# Antibody Fv variants against a Burkholderiales plasmid stabilization protein

The target is a plasmid stabilization protein from Burkholderiales, possibly one domain of the full protein. The binder, an antibody Fv, covers a site made of helical stretches, strands and neighbouring loops, where charged side chains sit among small hydrophobic patches.

Target sequence: MSHKVKVLAYAKDDYREIRGYVKRKFGDKVWMTVEADFKKLLLQIADMPLAGFVPEEIEALGLVHYRQRLVGQTRVIYQIKGEEIFVHMFVDTGKDFASVLYDRLMSK

Starting Fv: VH: QVQLVQSGAEVKKPGASVKVSCKASGYNFILHAYHWVRQAPGQGLEWMGRIIPIRSYIKYAPRLQDRVTMTRDTSTSTVYMELSSLRSEDTAVYYCARAKNESLLYWGQGTTVTVSS VL: DVVMTQSPLSLPVTLGQPASISCKSSQSLQHPDGQNGLNWFQQRPGQSPRRLILWASNRDSGVPDRFSGSGSGTDFTLKISRVEAEDVGVYYCMQSFQPPYTFGQGTRLEIK

Modelled complex:
Amino acid sequence: MSHKVKVLAYAKDDYREIRGYVKRKFGDKVWMTVEADFKKLLLQIADMPLAGFVPEEIEALGLVHYRQRLVGQTRVIYQIKGEEIFVHMFVDTGKDFASVLYDRLMSK
Amino acid sequence: QVQLVQSGAEVKKPGASVKVSCKASGYNFILHAYHWVRQAPGQGLEWMGRIIPIRSYIKYAPRLQDRVTMTRDTSTSTVYMELSSLRSEDTAVYYCARAKNESLLYWGQGTTVTVSS
Amino acid sequence: DVVMTQSPLSLPVTLGQPASISCKSSQSLQHPDGQNGLNWFQQRPGQSPRRLILWASNRDSGVPDRFSGSGSGTDFTLKISRVEAEDVGVYYCMQSFQPPYTFGQGTRLEIK
């Protein structure tokens, strides 16, 4: 069963930050590879949304239907709502996920 | 900078309890995972459990679950580990650690607990 | 519980020479995404443990590049390309795949 994947505004901001960093530090050819990996992962999430991992921070908050997949050095945090999937965050694994999650919950 | 400052050394008799504190500095105390790890003299490391303060979301090592209690005080950004019915083999240095990426990146200085008969 | 087995338990090394430490788990530590829940720690004499390697191979910030981790599944290795005097201490692997988290027995690295 394939789901519709929607990337939310905060996650689009995350993605742009990652793209800028990768292009600046490693160049456009590396970014093309990283971008392909992200696109492949989003297709996998659409196809098998329950294959994702549930982080302990998310369990502790009682956030139902949220899961994580990893691509390279990035956590992709998504929510399953019926036939739709919402990508909430792209988080570099070098960042403190608990802090990023807390900040995101306390904004807006 | 993340820092974990633990309470001072303790000397206890068998059958007593000990409560070790770990004060966390830094942002987002309530959503971080705080672990307790102990090390008997000349021995390796033993995981005791962990707490996520926001809901006191706790997991204990099964070997210790009947004697260990982990709590927190959000107003002081402090986590606690209490070990009851102390035995001589509980003599160890007790560490708190804050996780990053599910693994123990930030460590307290350790608290020596001596149980002597 | 996942049993973690380190070898060797004692590792005397000449300064400037390489060192290699093995860690084996009683079950696979590989998550569905392919990430391995295996970590390496250094404990210098009289100090708290220090994480060196996250997820089998990811060096933490501030860890010298002479340290490297490798392996997957059940077999993991920590390597030090050229041992320096400050590397003396005990090295532990730890699995973070599932509670209870468990450590290897430790490998004591000494300069001979």

Numbering runs sequentially along each chain and follows no antibody scheme. All structures are predicted, and every effect on binding is computed from them rather than measured.

At the start, the heavy chain meets the helical target residues Glu56 to Leu61 and Ala98 to Tyr102, the loop from Thr93 to Asp96, and Arg75. The light chain lies mainly against target strand residues Arg69 and Leu70. Each variant is made from the current lead, initially the starting Fv, and compared with it.

## The light-chain loops and CDR-H3

The first variant is light-chain Gln35→Ile/Gly37→Ala, in CDR-L1. Gln35 rests against target Leu70, while Gly37 has no consistent contact. Carrying these replacements, the binder is predicted to attach less firmly, and the starting Fv remains the lead. Neither new residue can be placed reliably, so contacts do not explain the loss, and either replacement could be responsible.

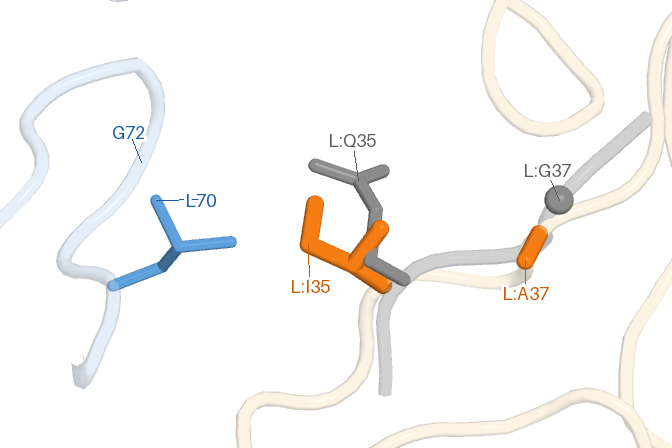
Light-chain Gln35→Ile/Gly37→Ala near target Leu70 and Gly72, with old side chains in gray, new ones in orange and target residues in blue. In every panel, a dashed line is a polar contact in that particular model; the text counts only contacts that most of the models share.

Heavy-chain Lys100→His changes a CDR-H3 residue that hydrogen-bonds to the backbone of target Gly94. Its predicted effect on binding is a large impairment, and it is not kept. The model gives histidine no dependable position. This variant alone cannot tell whether losing lysine or introducing histidine does the damage.

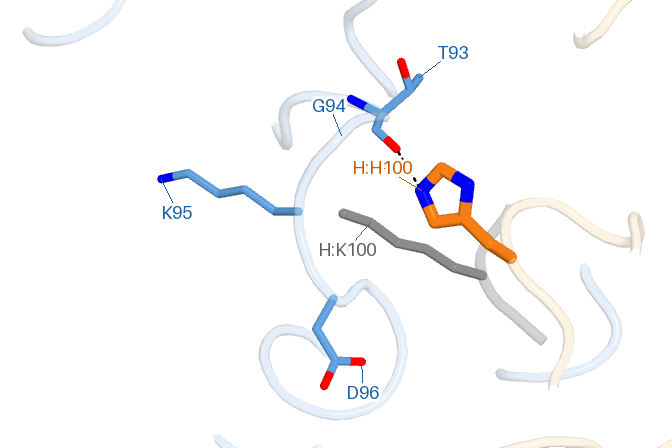
Heavy-chain Lys100→His beside target Thr93, Gly94, Lys95 and Asp96.

Light-chain Gln35→Tyr/Pro99→Lys alters the glutamine on target Leu70 and a CDR-L3 proline with no regular target partner. This binder outperforms the current lead in predicted binding and takes its place. Tyr35 keeps the contact with Leu70, and Lys99 forms a salt bridge with target Glu56. An aromatic ring may cover the leucine better, and a positive charge suits the acidic helix, but the gain cannot be assigned to either replacement alone.

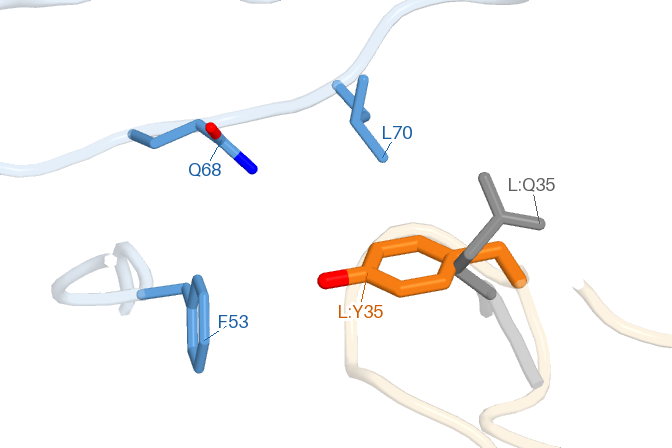
Light-chain Gln35→Tyr with target Phe53, Gln68 and Leu70.

Light-chain Pro32→Ile/Tyr35→Arg changes two CDR-L1 residues, a proline that only grazes target Ala51 and the tyrosine on target Leu70. The computed verdict is worsened binding, so the lead stands. Ile32 packs against Ala51, while Arg35 still lies on Leu70 and adds a hydrogen bond to the backbone of target Gly72. These contacts look favorable and do not account for the loss. One possibility is that arginine pays a cost for bringing its charge onto a hydrophobic patch.

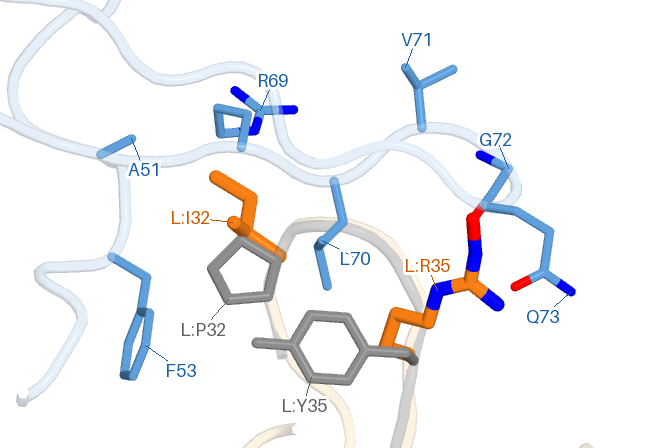
Light-chain Pro32→Ile/Tyr35→Arg with target Ala51, Phe53 and Arg69 through Gln73.

## The heavy chain at the acidic helix and the Thr93 loop

Heavy-chain Arg50→Lys replaces a CDR-H2 residue that forms a salt bridge with target Glu56. Benchmarked against the current lead, the variant ranks about equally for predicted binding, and Arg50 stays. Lysine keeps the salt bridge and also packs against Glu56, which suggests that either positive side chain can serve here.

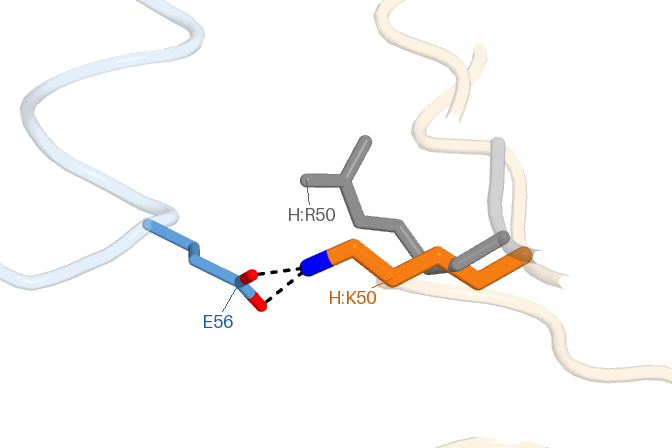
Heavy-chain Arg50→Lys next to target Glu56.

Heavy-chain Asn101→Ser shortens a CDR-H3 residue that hydrogen-bonds to target Arg75 and to the backbone of target Thr93. The variant is modelled as a far worse binder than the current lead and is dropped. Where the serine sits is uncertain. The asparagine amide can donate and accept hydrogen bonds at once, and serine is probably too short to span the same two partners.

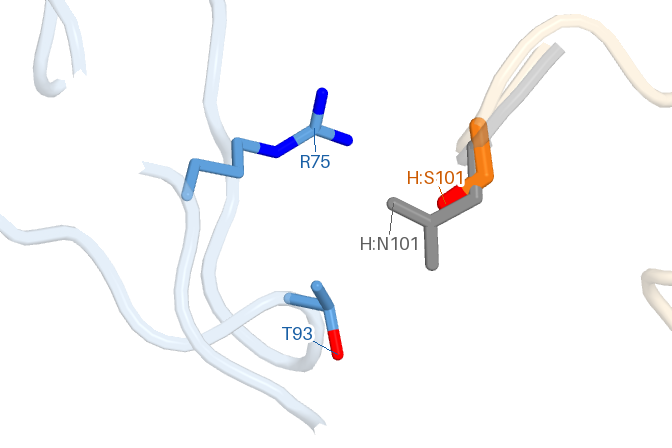
Heavy-chain Asn101→Ser with target Arg75 and Thr93.

Heavy-chain Lys100→Ser returns to the lysine that bonds to the backbone of target Gly94. With serine here, the binder is expected to attach about as firmly, and the lead keeps its lysine. Serine makes no lasting contact with the target, so the Gly94 bond appears dispensable. The earlier loss with histidine therefore more likely reflects something about histidine itself.

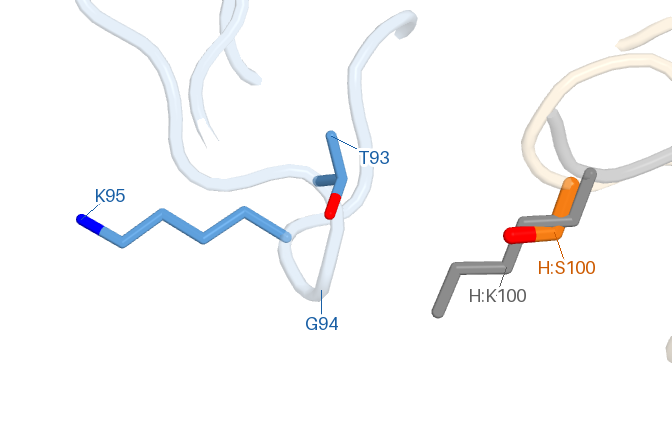
Heavy-chain Lys100→Ser beside target Thr93, Gly94 and Lys95.

Heavy-chain Tyr57→Asn/Lys100→Trp changes that same lysine along with a CDR-H2 tyrosine, which hydrogen-bonds to target Glu59 and packs against Glu59 and Ala60. The prediction for this pair is impaired binding, and neither replacement is carried forward. Asn57 touches only Ala60, Trp100 lies against target Lys95 and Asp96, and heavy-chain Arg55 loses its bond to the Ala60 backbone. A looser hold on the helix is a plausible cause, although the tryptophan may contribute.

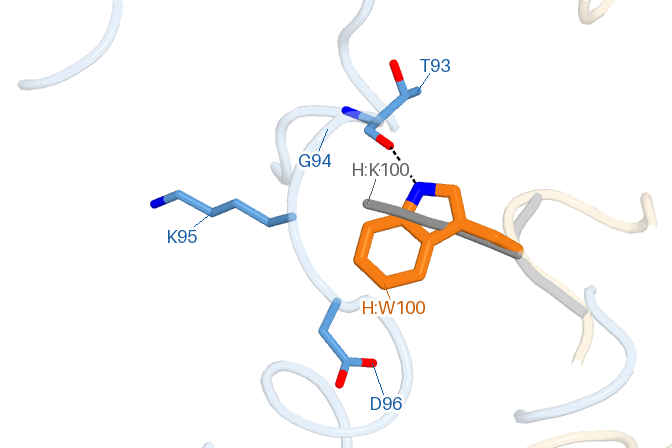
Heavy-chain Lys100→Trp with target Thr93 through Asp96.

## Around target Tyr102, Ala60 and Thr93

Heavy-chain Leu31→Tyr enlarges a CDR-H1 residue that sits against target Ala98 and Tyr102. This binder falls far short of the current lead in predicted binding and is set aside. The tyrosine has no well-defined placement, so any explanation is tentative. Its long, rigid ring may not fit where leucine meets the helix.

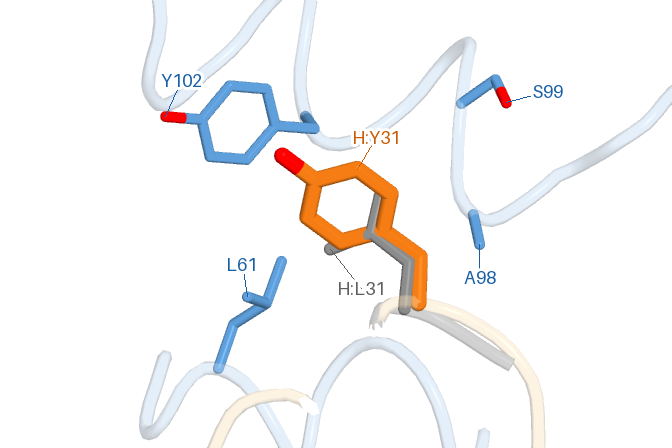
Heavy-chain Leu31→Tyr among target Leu61, Ala98, Ser99 and Tyr102.

Heavy-chain Arg55→Lys replaces the CDR-H2 arginine that hydrogen-bonds to the backbone of target Ala60. The modelled verdict is that binding worsens, and Arg55 is retained. Lysine only brushes target Ala60 and Leu61, without the hydrogen bond. Since the charge is unchanged, arginine's reach and its broad guanidinium group probably make the difference.

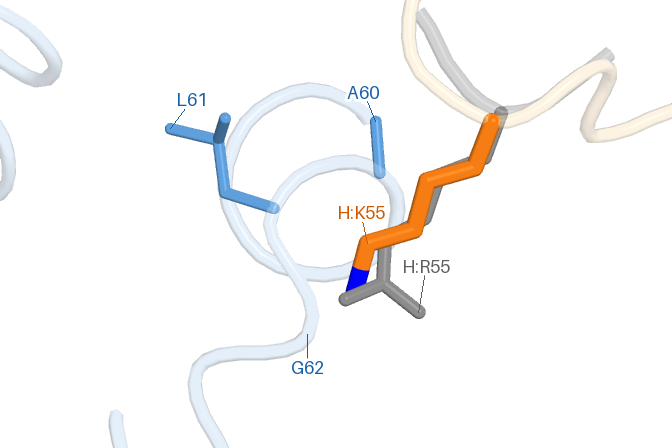
Heavy-chain Arg55→Lys near target Ala60, Leu61 and Gly62.

Light-chain Trp55→Tyr exchanges aromatic residues in CDR-L2, where tryptophan rests on target Leu70 and Thr93. Set against the current lead, the variant ranks far lower for predicted binding and is not kept. Tyrosine loses both contacts and makes only a glancing one with target Arg75. The larger indole seems necessary to cover the strand and the loop together.

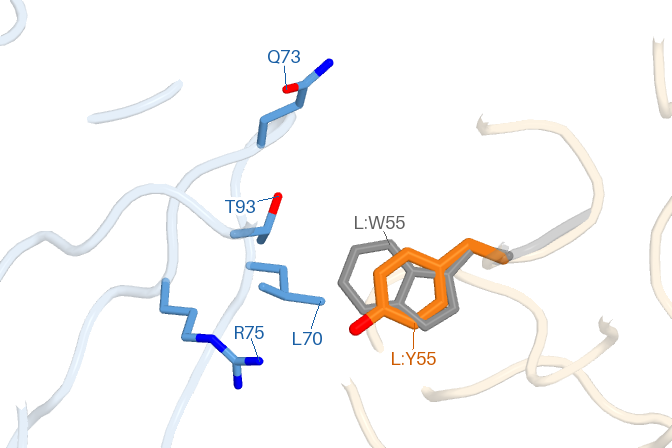
Light-chain Trp55→Tyr with target Leu70, Gln73, Arg75 and Thr93.

Heavy-chain Tyr57→Ser/Lys100→Tyr again replaces the tyrosine on target Glu59 and Ala60 and the lysine on target Gly94. The variant is predicted to be a worse binder than the current lead, which stays. Ser57 has no stable contact, whereas Tyr100 hydrogen-bonds to the backbone of target Thr93, Gly94 and Lys95 and packs against the last two. Both variants lacking Tyr57 fall behind despite new contacts at position 100. This points to the value of Tyr57, though neither variant isolates it.

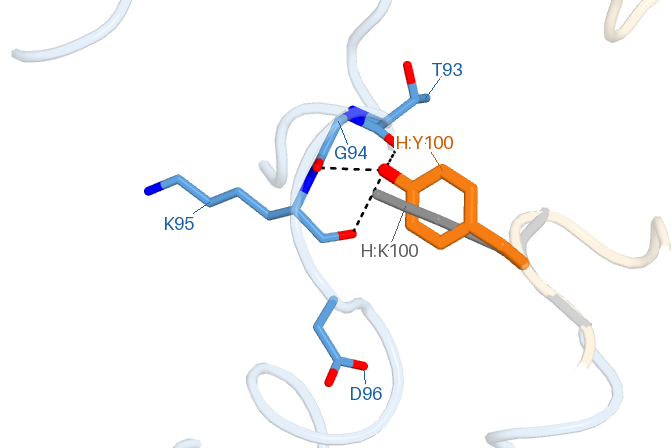
Heavy-chain Lys100→Tyr beside target Thr93 through Asp96.

## CDR-L1 and CDR-H1

Light-chain Pro32→Ile, now on its own, replaces the proline that skims target Ala51. Carrying it, the binder is predicted to attach more firmly, and it becomes the current lead. Isoleucine packs against target Ala51 and Arg69, probably reaching surface that the compact proline leaves uncovered. The earlier light-chain Pro32→Ile/Tyr35→Arg variant differs from this one only at position 35, so its loss can be traced to Tyr35→Arg.

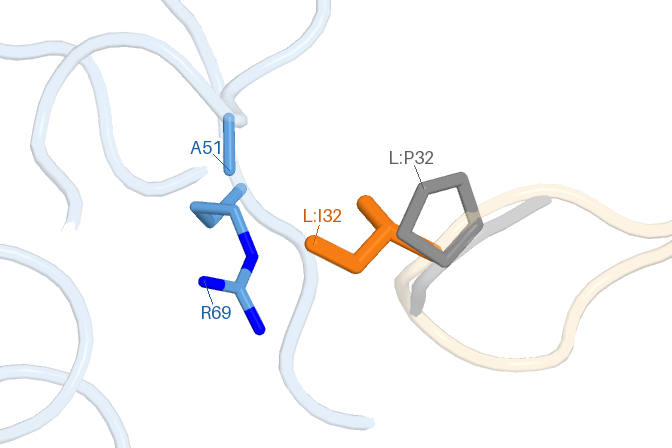
Light-chain Pro32→Ile with target Ala51 and Arg69.

Heavy-chain Leu31→Ile moves the branch point of the side chain lying on target Ala98 and Tyr102. The computed effect is improved binding, and this variant becomes the current lead. Isoleucine keeps both contacts and adds target Glu57 and Leu61. Nearby, heavy-chain Tyr27 gains packing and a hydrogen bond with target Asp103, and heavy-chain His32 gains packing on target Asp96, while heavy-chain Lys100 loses packing on target Gly94. Taken with the tyrosine result, this suggests a snug space between the helices that suits a compact aliphatic side chain.

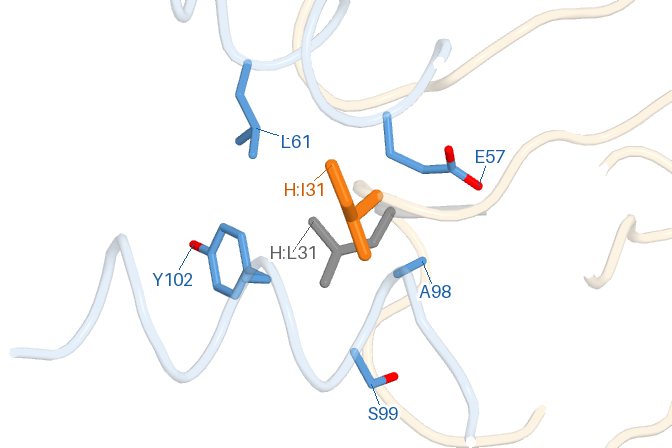
Heavy-chain Leu31→Ile among target Glu57, Leu61, Ala98, Ser99 and Tyr102.

Light-chain Ile32→Tyr replaces an isoleucine that, in the current lead, lies against target Arg69. This binder underperforms the lead in predicted binding, so Ile32 stays. Tyrosine touches both target Ala51 and Arg69, but heavy-chain Ile31 loses target Glu57 and Leu61, and heavy-chain Glu102 loses target Phe53. The bulkier ring may shift the whole Fv, gaining local contact at the expense of packing elsewhere.

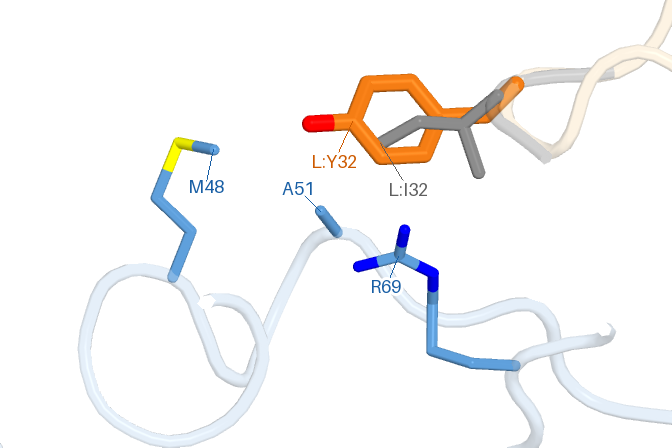
Light-chain Ile32→Tyr near target Met48, Ala51 and Arg69.

## The whole interface

The best design carries heavy-chain Leu31→Ile and light-chain Pro32→Ile/Gln35→Tyr/Pro99→Lys. It ranks far above the start in predicted binding, and its interface is modelled with confidence.

Final Fv: VH: QVQLVQSGAEVKKPGASVKVSCKASGYNFIIHAYHWVRQAPGQGLEWMGRIIPIRSYIKYAPRLQDRVTMTRDTSTSTVYMELSSLRSEDTAVYYCARAKNESLLYWGQGTTVTVSS VL: DVVMTQSPLSLPVTLGQPASISCKSSQSLQHIDGYNGLNWFQQRPGQSPRRLILWASNRDSGVPDRFSGSGSGTDFTLKISRVEAEDVGVYYCMQSFQKPYTFGQGTRLEIK

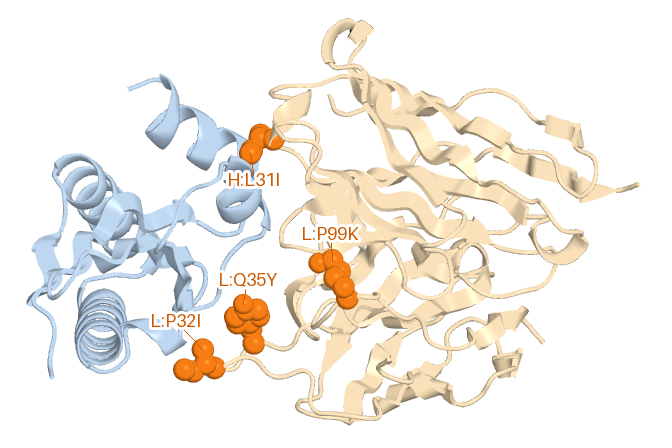
The final complex, with the target in pale blue, the binder in pale orange and side chains that differ from the start as orange spheres.

On the heavy chain, the predictions favor a compact hydrophobic residue at 31, with isoleucine the best tried, and asparagine at 101 to link target Arg75 and Thr93. They probably favor tyrosine at 57 as well. Arginine is preferred to lysine at 55, although its backbone bond is not seen in the final model. Position 50 accepts either arginine or lysine opposite target Glu56, and position 100 accepts lysine or serine.

On the light chain, they favor tryptophan at 55 across target Leu70 and Thr93, and isoleucine at 32 against target Arg69. Tyrosine at 35 and lysine at 99 are favored as a pair, facing target Leu70 and Glu56 respectively.

The largest predicted losses come from heavy-chain Tyr31, His100 and Ser101 and from light-chain Tyr55, and light-chain Tyr32 and Arg35 are also best avoided. Overall, the predictions favor closely fitted hydrophobic side chains and polar groups long enough to reach their partners, and extra contacts at one position do not guarantee a better interface.